The target is the KTSC domain-containing protein from Agrobacterium.

Target sequence: MIIKETDRFLKTEEEHEVYVIYWVDGVRHYYIIPKGFDGFSARRDRDNISVVDNRISKGFRLIRSSSGNDMLLHEALLEGDLLDRLLEPQDPEAVQEFKKKLELNDEKPALF

Starting minibinder: MLKRIEYEEVDEKHRKLAREAMRYYGYDPDDPNREIFVYQNDEAVFFHYRFPGGLEQVAKIPLDAQ

The two are predicted to dock like this:
């Protein structure tokens, strides 16, 4: 899945690959890794976010989190403590481990 | 190269822009119930709040912004 984030204040646009989709009180949220960031940053579904590719790659799994929220996430995040390390975005090694696992598990281009 | 820094360590120009951006997107930059999390690299300052849905970006200000 790819989302487009429009910053109407700074007049910029950015596309992000989505690694986690989850719902909190019926509101869809996305975890992405912004350029130059060392982990996940959340975006909630709102008028400056649009889905430009809604296809879900083979590696995604539907689970229920410990807090009871439905999550659709790449299976690489279920290995060890990788998800927890990415959620506190101060671990550049976790980002590299995740990207390496994505390359090993996804033989298709990131864009379709 | 990404560092977590204190909000008060951010250049006042970038803090002013971040507050304007937050208000533009419907966030309250003075919310007494939200702790602000600030990250900076050599290109931008990233402002986040922790919501029930996670650490959410509420502003991103390039270091060269006007």
């Amino acid at each position: 899945m790819i989302i487009k984030e429009t910053d109407r204040f700074l007049k910029t646009e950015e596309e992000h690959e989505v690694y986690v989709i989850y719902w909190v009180d019926g509101v869809r949220h996305y975890y992405i890794i912004p350029k130059g960031f060392d982990g996940f940053s959340a975006r909630r579904d709102r008028d400056n976010i649009s889905v430009v590719d809604n296809r879900i790659s083979k590696g995604f799994r539907l689970i229920r989190s410990s807090s009871g929220n439905d999550m659709l996430l790449h299976e690489a995040l279920l290995e060890g403590d990788l998800l927890d390390r990415l959620l506190e975005p101060q671990d550049p090694e976790a980002v590299q481990e995740f990207k390496k696992k994505l390359e090993l598990n996804d033989e298709k281009p990131a864009l379709f | 190269m990404l560092k977590r820094i204190e909000y008060e360590e951010v250049d006042e120009k970038h803090r002013k822009l971040a507050r304007e951006a937050m208000r533009y997107y419907g966030y309250d930059p003075d919310d007494p119930n939200r702790e602000i999390f600030v990250y900076q690299n050599d290109e931008a300052v990233f402002f986040h709040y922790r919501f029930p849905g996670g650490l959410e970006q509420v502003a991103k200000i390039p270091l060269d912004a006007q």

Every structure and binding effect described here was predicted by computation, with no experimental measurements involved.

The first mutant was N41L+K60Y. The binder's loop residue N41 hydrogen-bonded to the backbone of target G36, and K60, on its third strand, formed a salt bridge with target E14. The modelled interaction became much weaker, and the mutant could not be placed reliably on the target. Leucine's side chain cannot hydrogen-bond and tyrosine has no positive charge, so either edit may have removed a useful polar anchor.

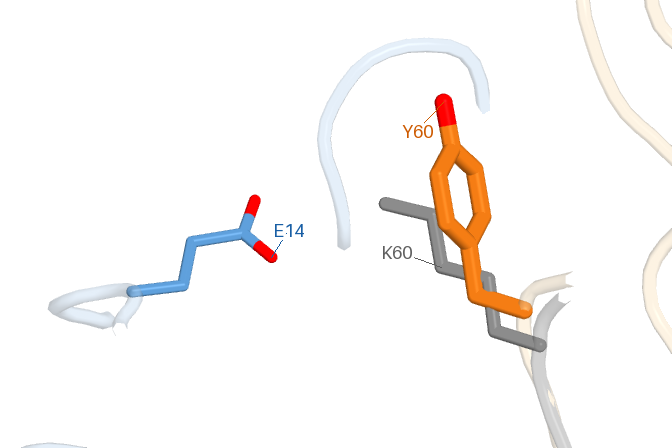
K60Y near target E14, with the mutant laid onto the parent's pose; in the close-ups, old side chains are gray, new ones orange and target residues blue. These views use one predicted model apiece and draw its polar contacts as dashes; the discussion ignores those that don't recur across predictions.

In Y24I+E56Y, the binder's Y24, on the first helix, had rested against target R8 and F9, while third-strand E56 had touched target A42 and paired with R44. The modelled interaction weakened. I24 reached only F9, which binder I61 now touched too. Y56 hydrogen-bonded to target H29 but could not replace the salt bridge, and neighbouring Q57 lost its backbone hydrogen bond to target A42. A bulky ring here may have disturbed the backbone pairing.

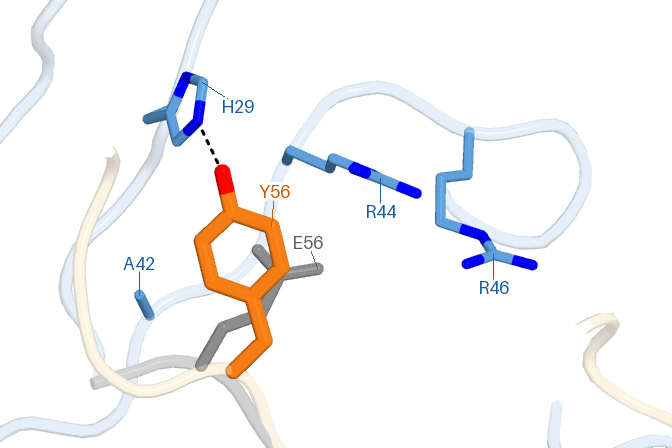
E56Y with target H29, A42, R44 and R46.

Next came L2Q+Y39M. L2, near the binder's N terminus, lay against target F37 and D38, and first-strand Y39 covered target F37, P89 and Q90. The modelled interaction was essentially unchanged, so the parent stayed. Q2 added hydrogen bonds to the target backbone at D38 and P89, whereas M39 retained only F37. A polar gain may have offset the loss of the ring's broad contact.

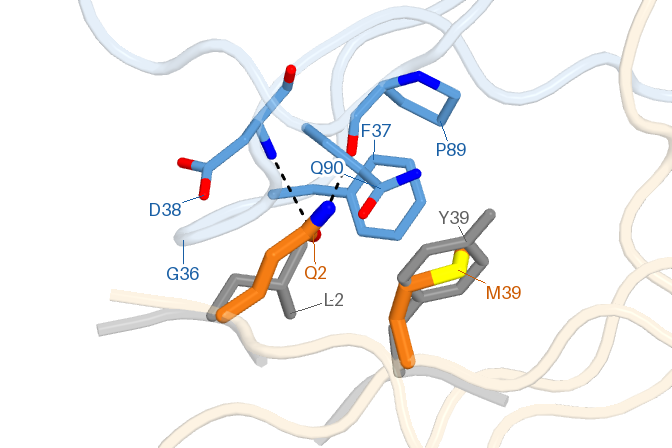
L2Q+Y39M with target G36, F37, D38, P89 and Q90.

E20L+L55W changed binder E20, which touched target F9 from the first helix, and third-strand L55, which paired backbones with target A42 and sat against P89. The result was a weaker modelled interaction. L20 still met F9, and W55 kept leucine's contacts while adding hydrogen bonds to target E88 and the L87 backbone. Next door, however, binder E56 lost its hold on target A42 and R44, suggesting that the large ring was accommodated at its neighbour's expense.

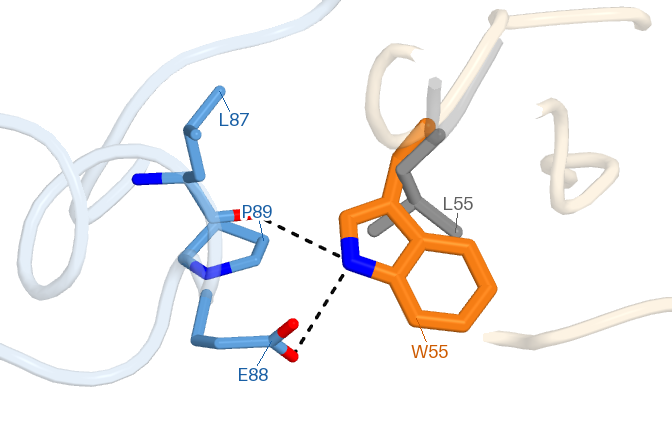
L55W with target L87, E88 and P89.

L17E+F51W involved two binder residues on the fringe: helical L17 grazed target F9, and loop residue F51 grazed target R44. This pair also weakened the modelled interaction. E17 remained marginal, while W51 settled against target V24, H29 and R44. Binder G53 lost its hydrogen bond to target Y22, and E56 left target A42. The larger ring may have shifted the loop, though a charge near F9 could also have been costly.

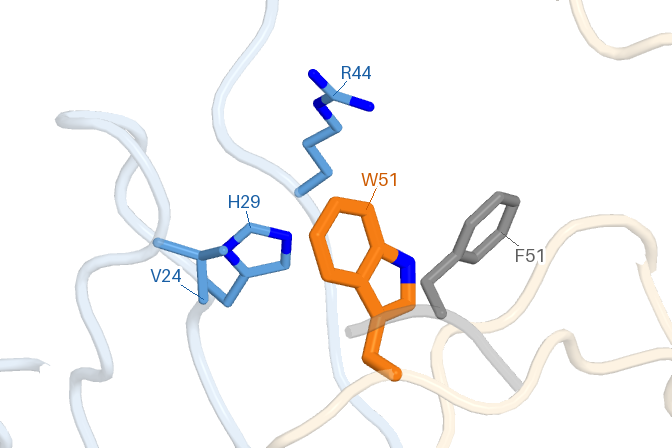
F51W with target V24, H29 and R44.

L2K+E56D replaced the binder leucine beside target F37 and D38, and shortened the glutamate that paired with target R44. The modelled interaction fell off sharply, leaving no dependable pose. Aspartate keeps the charge with less reach, and lysine might have been expected to suit nearby D38, but there were no reliable contacts to show what had happened.

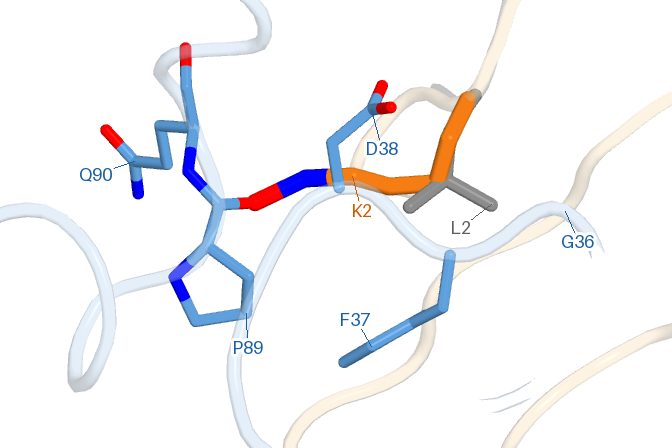
L2K with target G36, F37, D38, P89 and Q90.

In A21L+L55I, the binder's small helical A21 had been tucked against target F9, and L55 had touched target A42 and P89. The modelled interaction was far weaker. L21 still met F9, but binder Y25 lost its packing there and Y24 left target R8, as if the larger side chain had propped the helix away. I55 kept the backbone bond to A42 but missed P89, perhaps because isoleucine branches closer to the backbone.

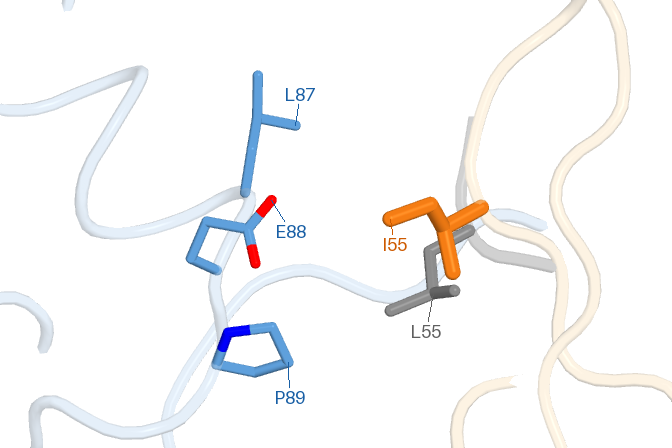
L55I with target L87, E88 and P89.

A21W+E56D again edited the binder alanine against target F9 and the glutamate beside target A42 and R44. A weaker modelled interaction followed, with the binder in a shifted position. W21 left F9 for target D7 and R43, D56 made only a backbone bond to A42, and binder Y27 lost target R46. Tryptophan probably did not fit the space that alanine had occupied.

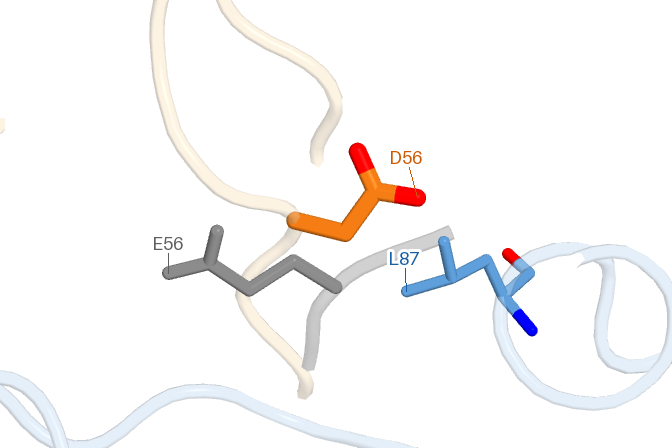
E56D near target L87, with the parent laid onto the mutant's pose.

A21L+F46Y combined an edit at the same F9 contact with one at binder F46, which leaned on target F37 from the second strand. The modelled interaction lost strength. Both new residues kept those partners, and the added hydroxyl on Y46 found no hydrogen bond with the target. Binder E20 and Y24 both came away from F9, consistent with crowding at position 21.

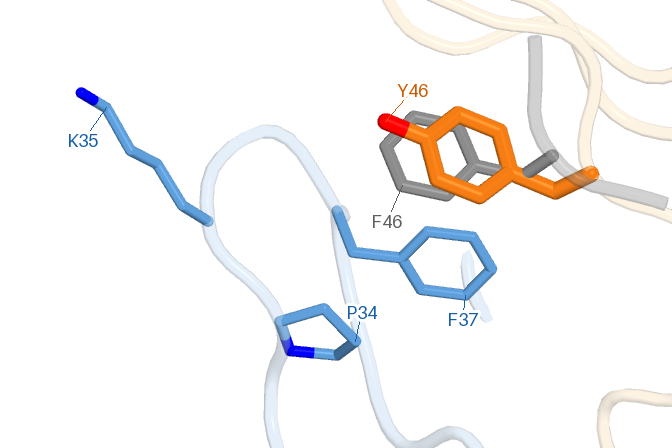
F46Y with target P34, K35 and F37.

A21H+P62L changed that alanine along with binder P62, which touched target L10 from the third strand. The modelled interaction weakened greatly and the binder moved. H21 touched F9 and hydrogen-bonded to target D7, but binder Y25 lost its side-chain contacts with both, and L62 had no lasting partner. Every larger residue at 21 had now accompanied a loss, which suggested a tight space, although none was tested alone.

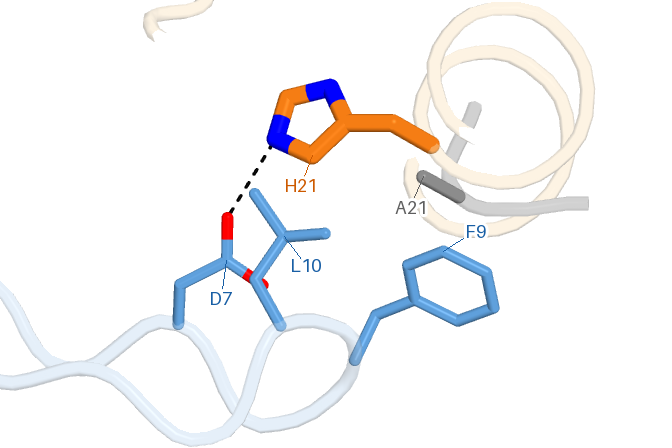
A21H with target D7, F9 and L10.

F46E+F51L removed two binder rings, one lying on target F37 and the other just brushing target R44. Here the modelled interaction was much weaker. E46 only skimmed target P34 and F37, while L51 found target H29 and Y31. Trading aromatic packing for a charge beside the nonpolar F37 was a likely cost, and the leucine's new contacts did not make up the difference.

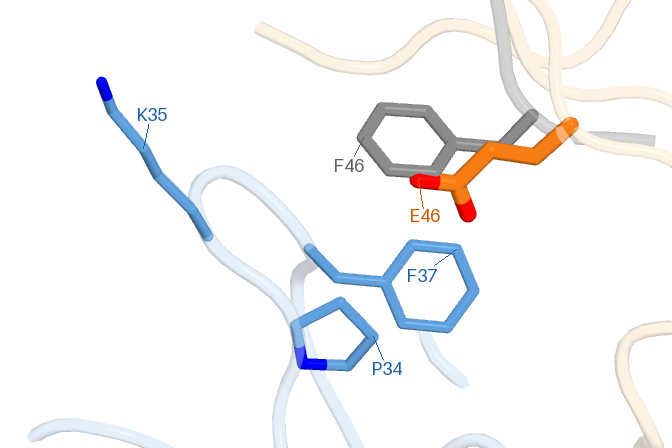
F46E with target P34, K35 and F37.

R50K+Q57M acted on the binder's second and third strands. R50 formed a salt bridge with target E88, while Q57 paired backbones with target A42 and both touched and hydrogen-bonded to R43. The modelled interaction dropped steeply, and the pose shifted. K50 preserved the salt bridge, but M57 kept only the packing on R43. Glutamine's amide may have helped hold the strand in register, a job methionine would do poorly.

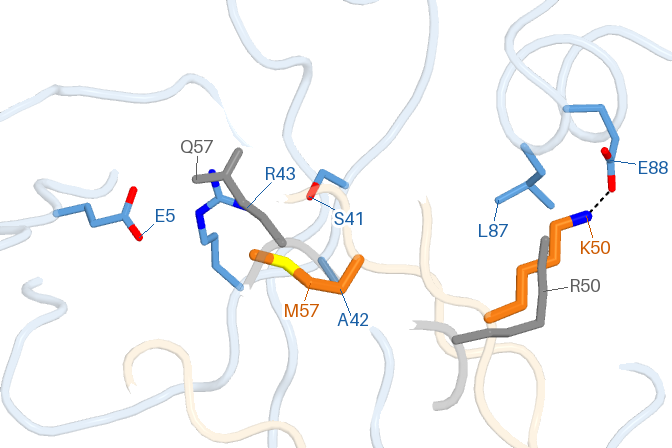
R50K+Q57M with target E5, S41, A42, R43, L87 and E88.

In Y25A+E56D, the binder's Y25, on the first helix, had packed against target D7 and F9 and hydrogen-bonded to D7, the R8 and F9 backbone, and R46. E56 had been paired with target R44. The modelled interaction got stronger, and this mutant became the parent. A25 kept only the backbone-mediated bond to R46, D56 hydrogen-bonded to target H29, and binder F51 settled onto target V24, H29 and Y31. Removing the ring may have let the binder seat more comfortably, though the contacts alone do not explain the gain. E56D had appeared in weaker mutants too, so its effect may depend on its partner edit.

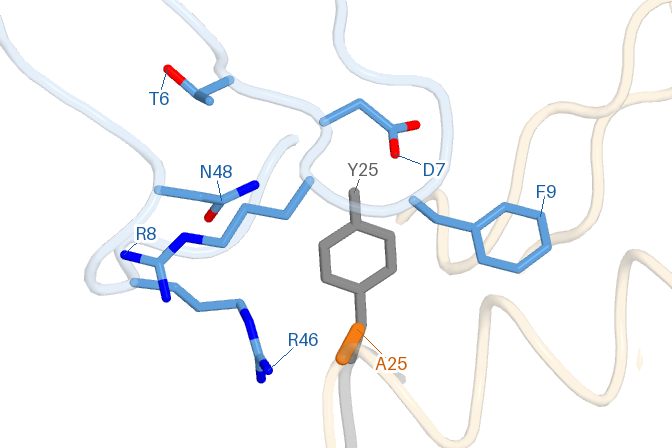
Y25A with target T6, D7, R8, F9, R46 and N48.

A25L+D56N revisited both positions in the new parent, where A25 bonded through its backbone to target R46 and D56 bonded to target H29. The modelled interaction got weaker. L25 kept the backbone bond without adding packing. N56 lost the bond to H29, and binder F51 lifted off target V24, H29 and Y31. The negative charge may have helped organize this patch, or position 25 may simply prefer less bulk.

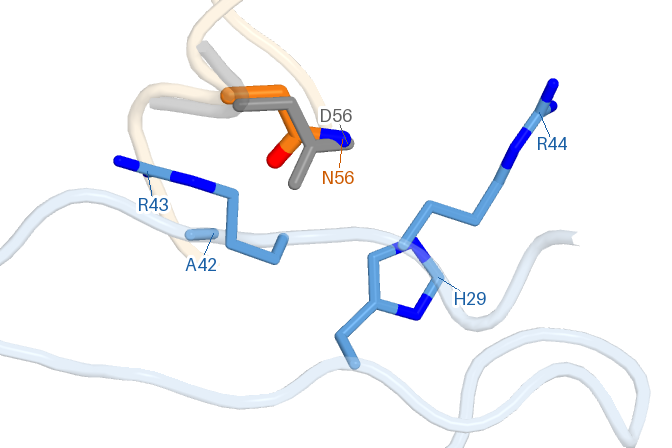
D56N with target H29, A42, R43 and R44.

K3E+Y27R edited two binder loop residues: K3 made only glancing contact with target Q90, and Y27 lay against target R46. A far weaker modelled interaction resulted, along with a shifted pose. Neither new residue held a steady contact, and binder A21 and A25 lost target F9 and R46, respectively. An aromatic ring can sit favorably against arginine, whereas another arginine would probably be repelled.

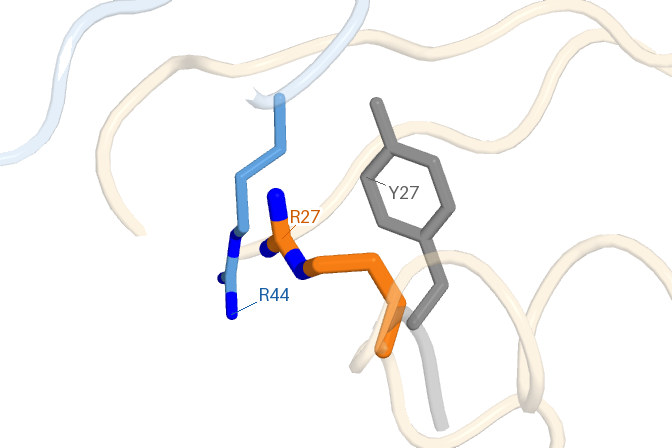
Y27R near target R44, with the parent laid onto the mutant's pose.

L2S+Y24I returned to binder L2, against target F37 and D38, and Y24, against target R8 and F9. The modelled interaction strengthened, making this the new parent. S2 still touched F37 and added backbone-mediated hydrogen bonds with D38, where a small polar residue seemed to fit well. I24 kept both of tyrosine's partners, and binder I61 joined the packing around F9. Y24I had earlier been part of a weaker mutant, with a different parent and partner edit, so the credit could not be divided.

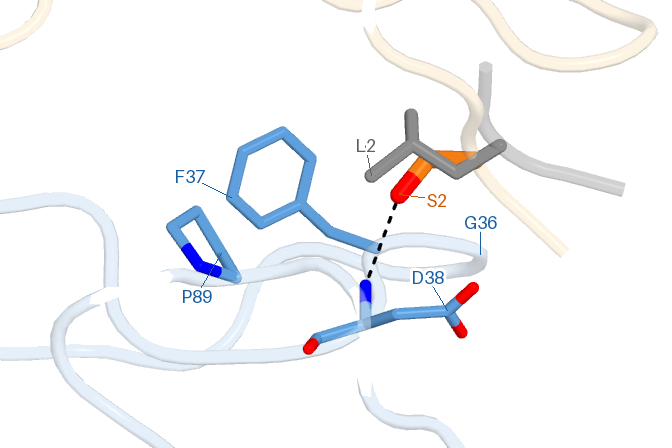
L2S with target G36, F37, D38 and P89.

I24R+G53R replaced the binder isoleucine on target R8 and F9, and the loop glycine whose backbone bonded to target Y31. The modelled interaction became much weaker. R53 kept that bond, touched target Y22 and L87, and formed a salt bridge with target D84. But R24 lost R8, possibly through charge repulsion, while binder A21 left F9 and A25 and Y27 left target R46. The new loop contacts apparently could not compensate for an unseated helix.

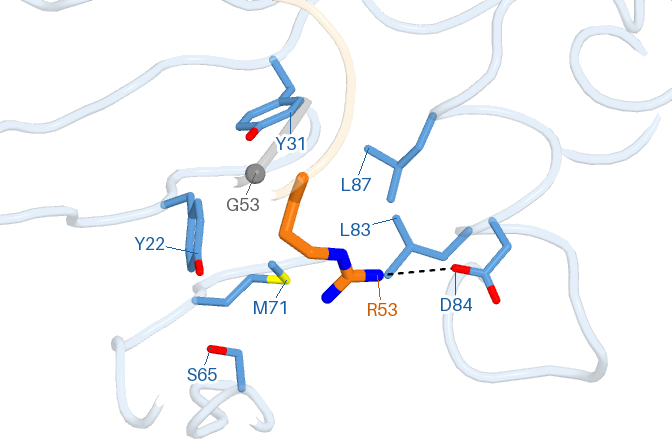
G53R with target Y22, Y31, S65, M71, L83, D84 and L87.

The best design overall therefore carried L2S+Y24I+Y25A+E56D. Its interface was predicted with confidence, and its modelled interaction was far stronger than that of the starting binder.

Final minibinder: MSKRIEYEEVDEKHRKLAREAMRIAGYDPDDPNREIFVYQNDEAVFFHYRFPGGLDQVAKIPLDAQ

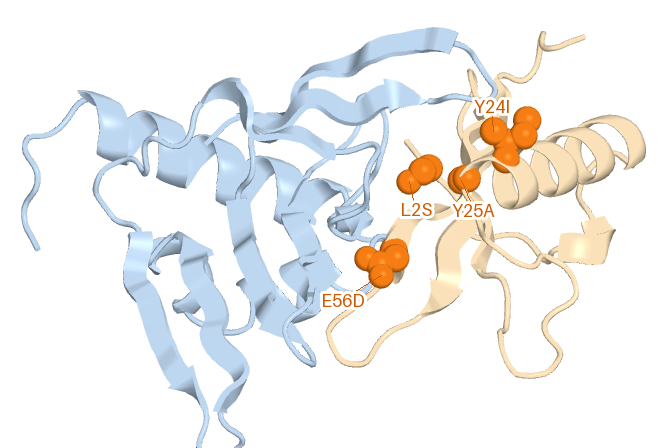
The final complex, with the target pale blue, the binder pale orange and the side chains that differ from the start shown as orange spheres.

The predictions favored a binder that enclosed two target rings. Target F9 was surrounded by binder L17, E20, A21, I24 and I61, with P62 on nearby L10. Target F37 was covered by binder Y39, F46 and H48, with a small polar residue at position 2 bonding to D38. Between these patches, binder L55 and Q57 paired backbones with target A42, and Q57's amide held R43. Binder D56 and F51 engaged the target's H29 patch, R50 supplied a positive charge for target E88, Y27 offered a ring to target R46, and N41 bonded to the target's G36 backbone.

Since edits always came in pairs, the preferences at single positions remained inferences. The predictions leaned toward alanine at binder positions 21 and 25, a compact nonpolar residue at 24, leucine at 55 and glutamine at 57. They disfavored bulk at 21, 55 or 56, a charge at 46, and arginine at 24 or 27, facing the target's own arginines. Above all, they favored keeping the helix and strand seated together, as a new hydrogen bond or salt bridge seldom paid off when established contacts slipped.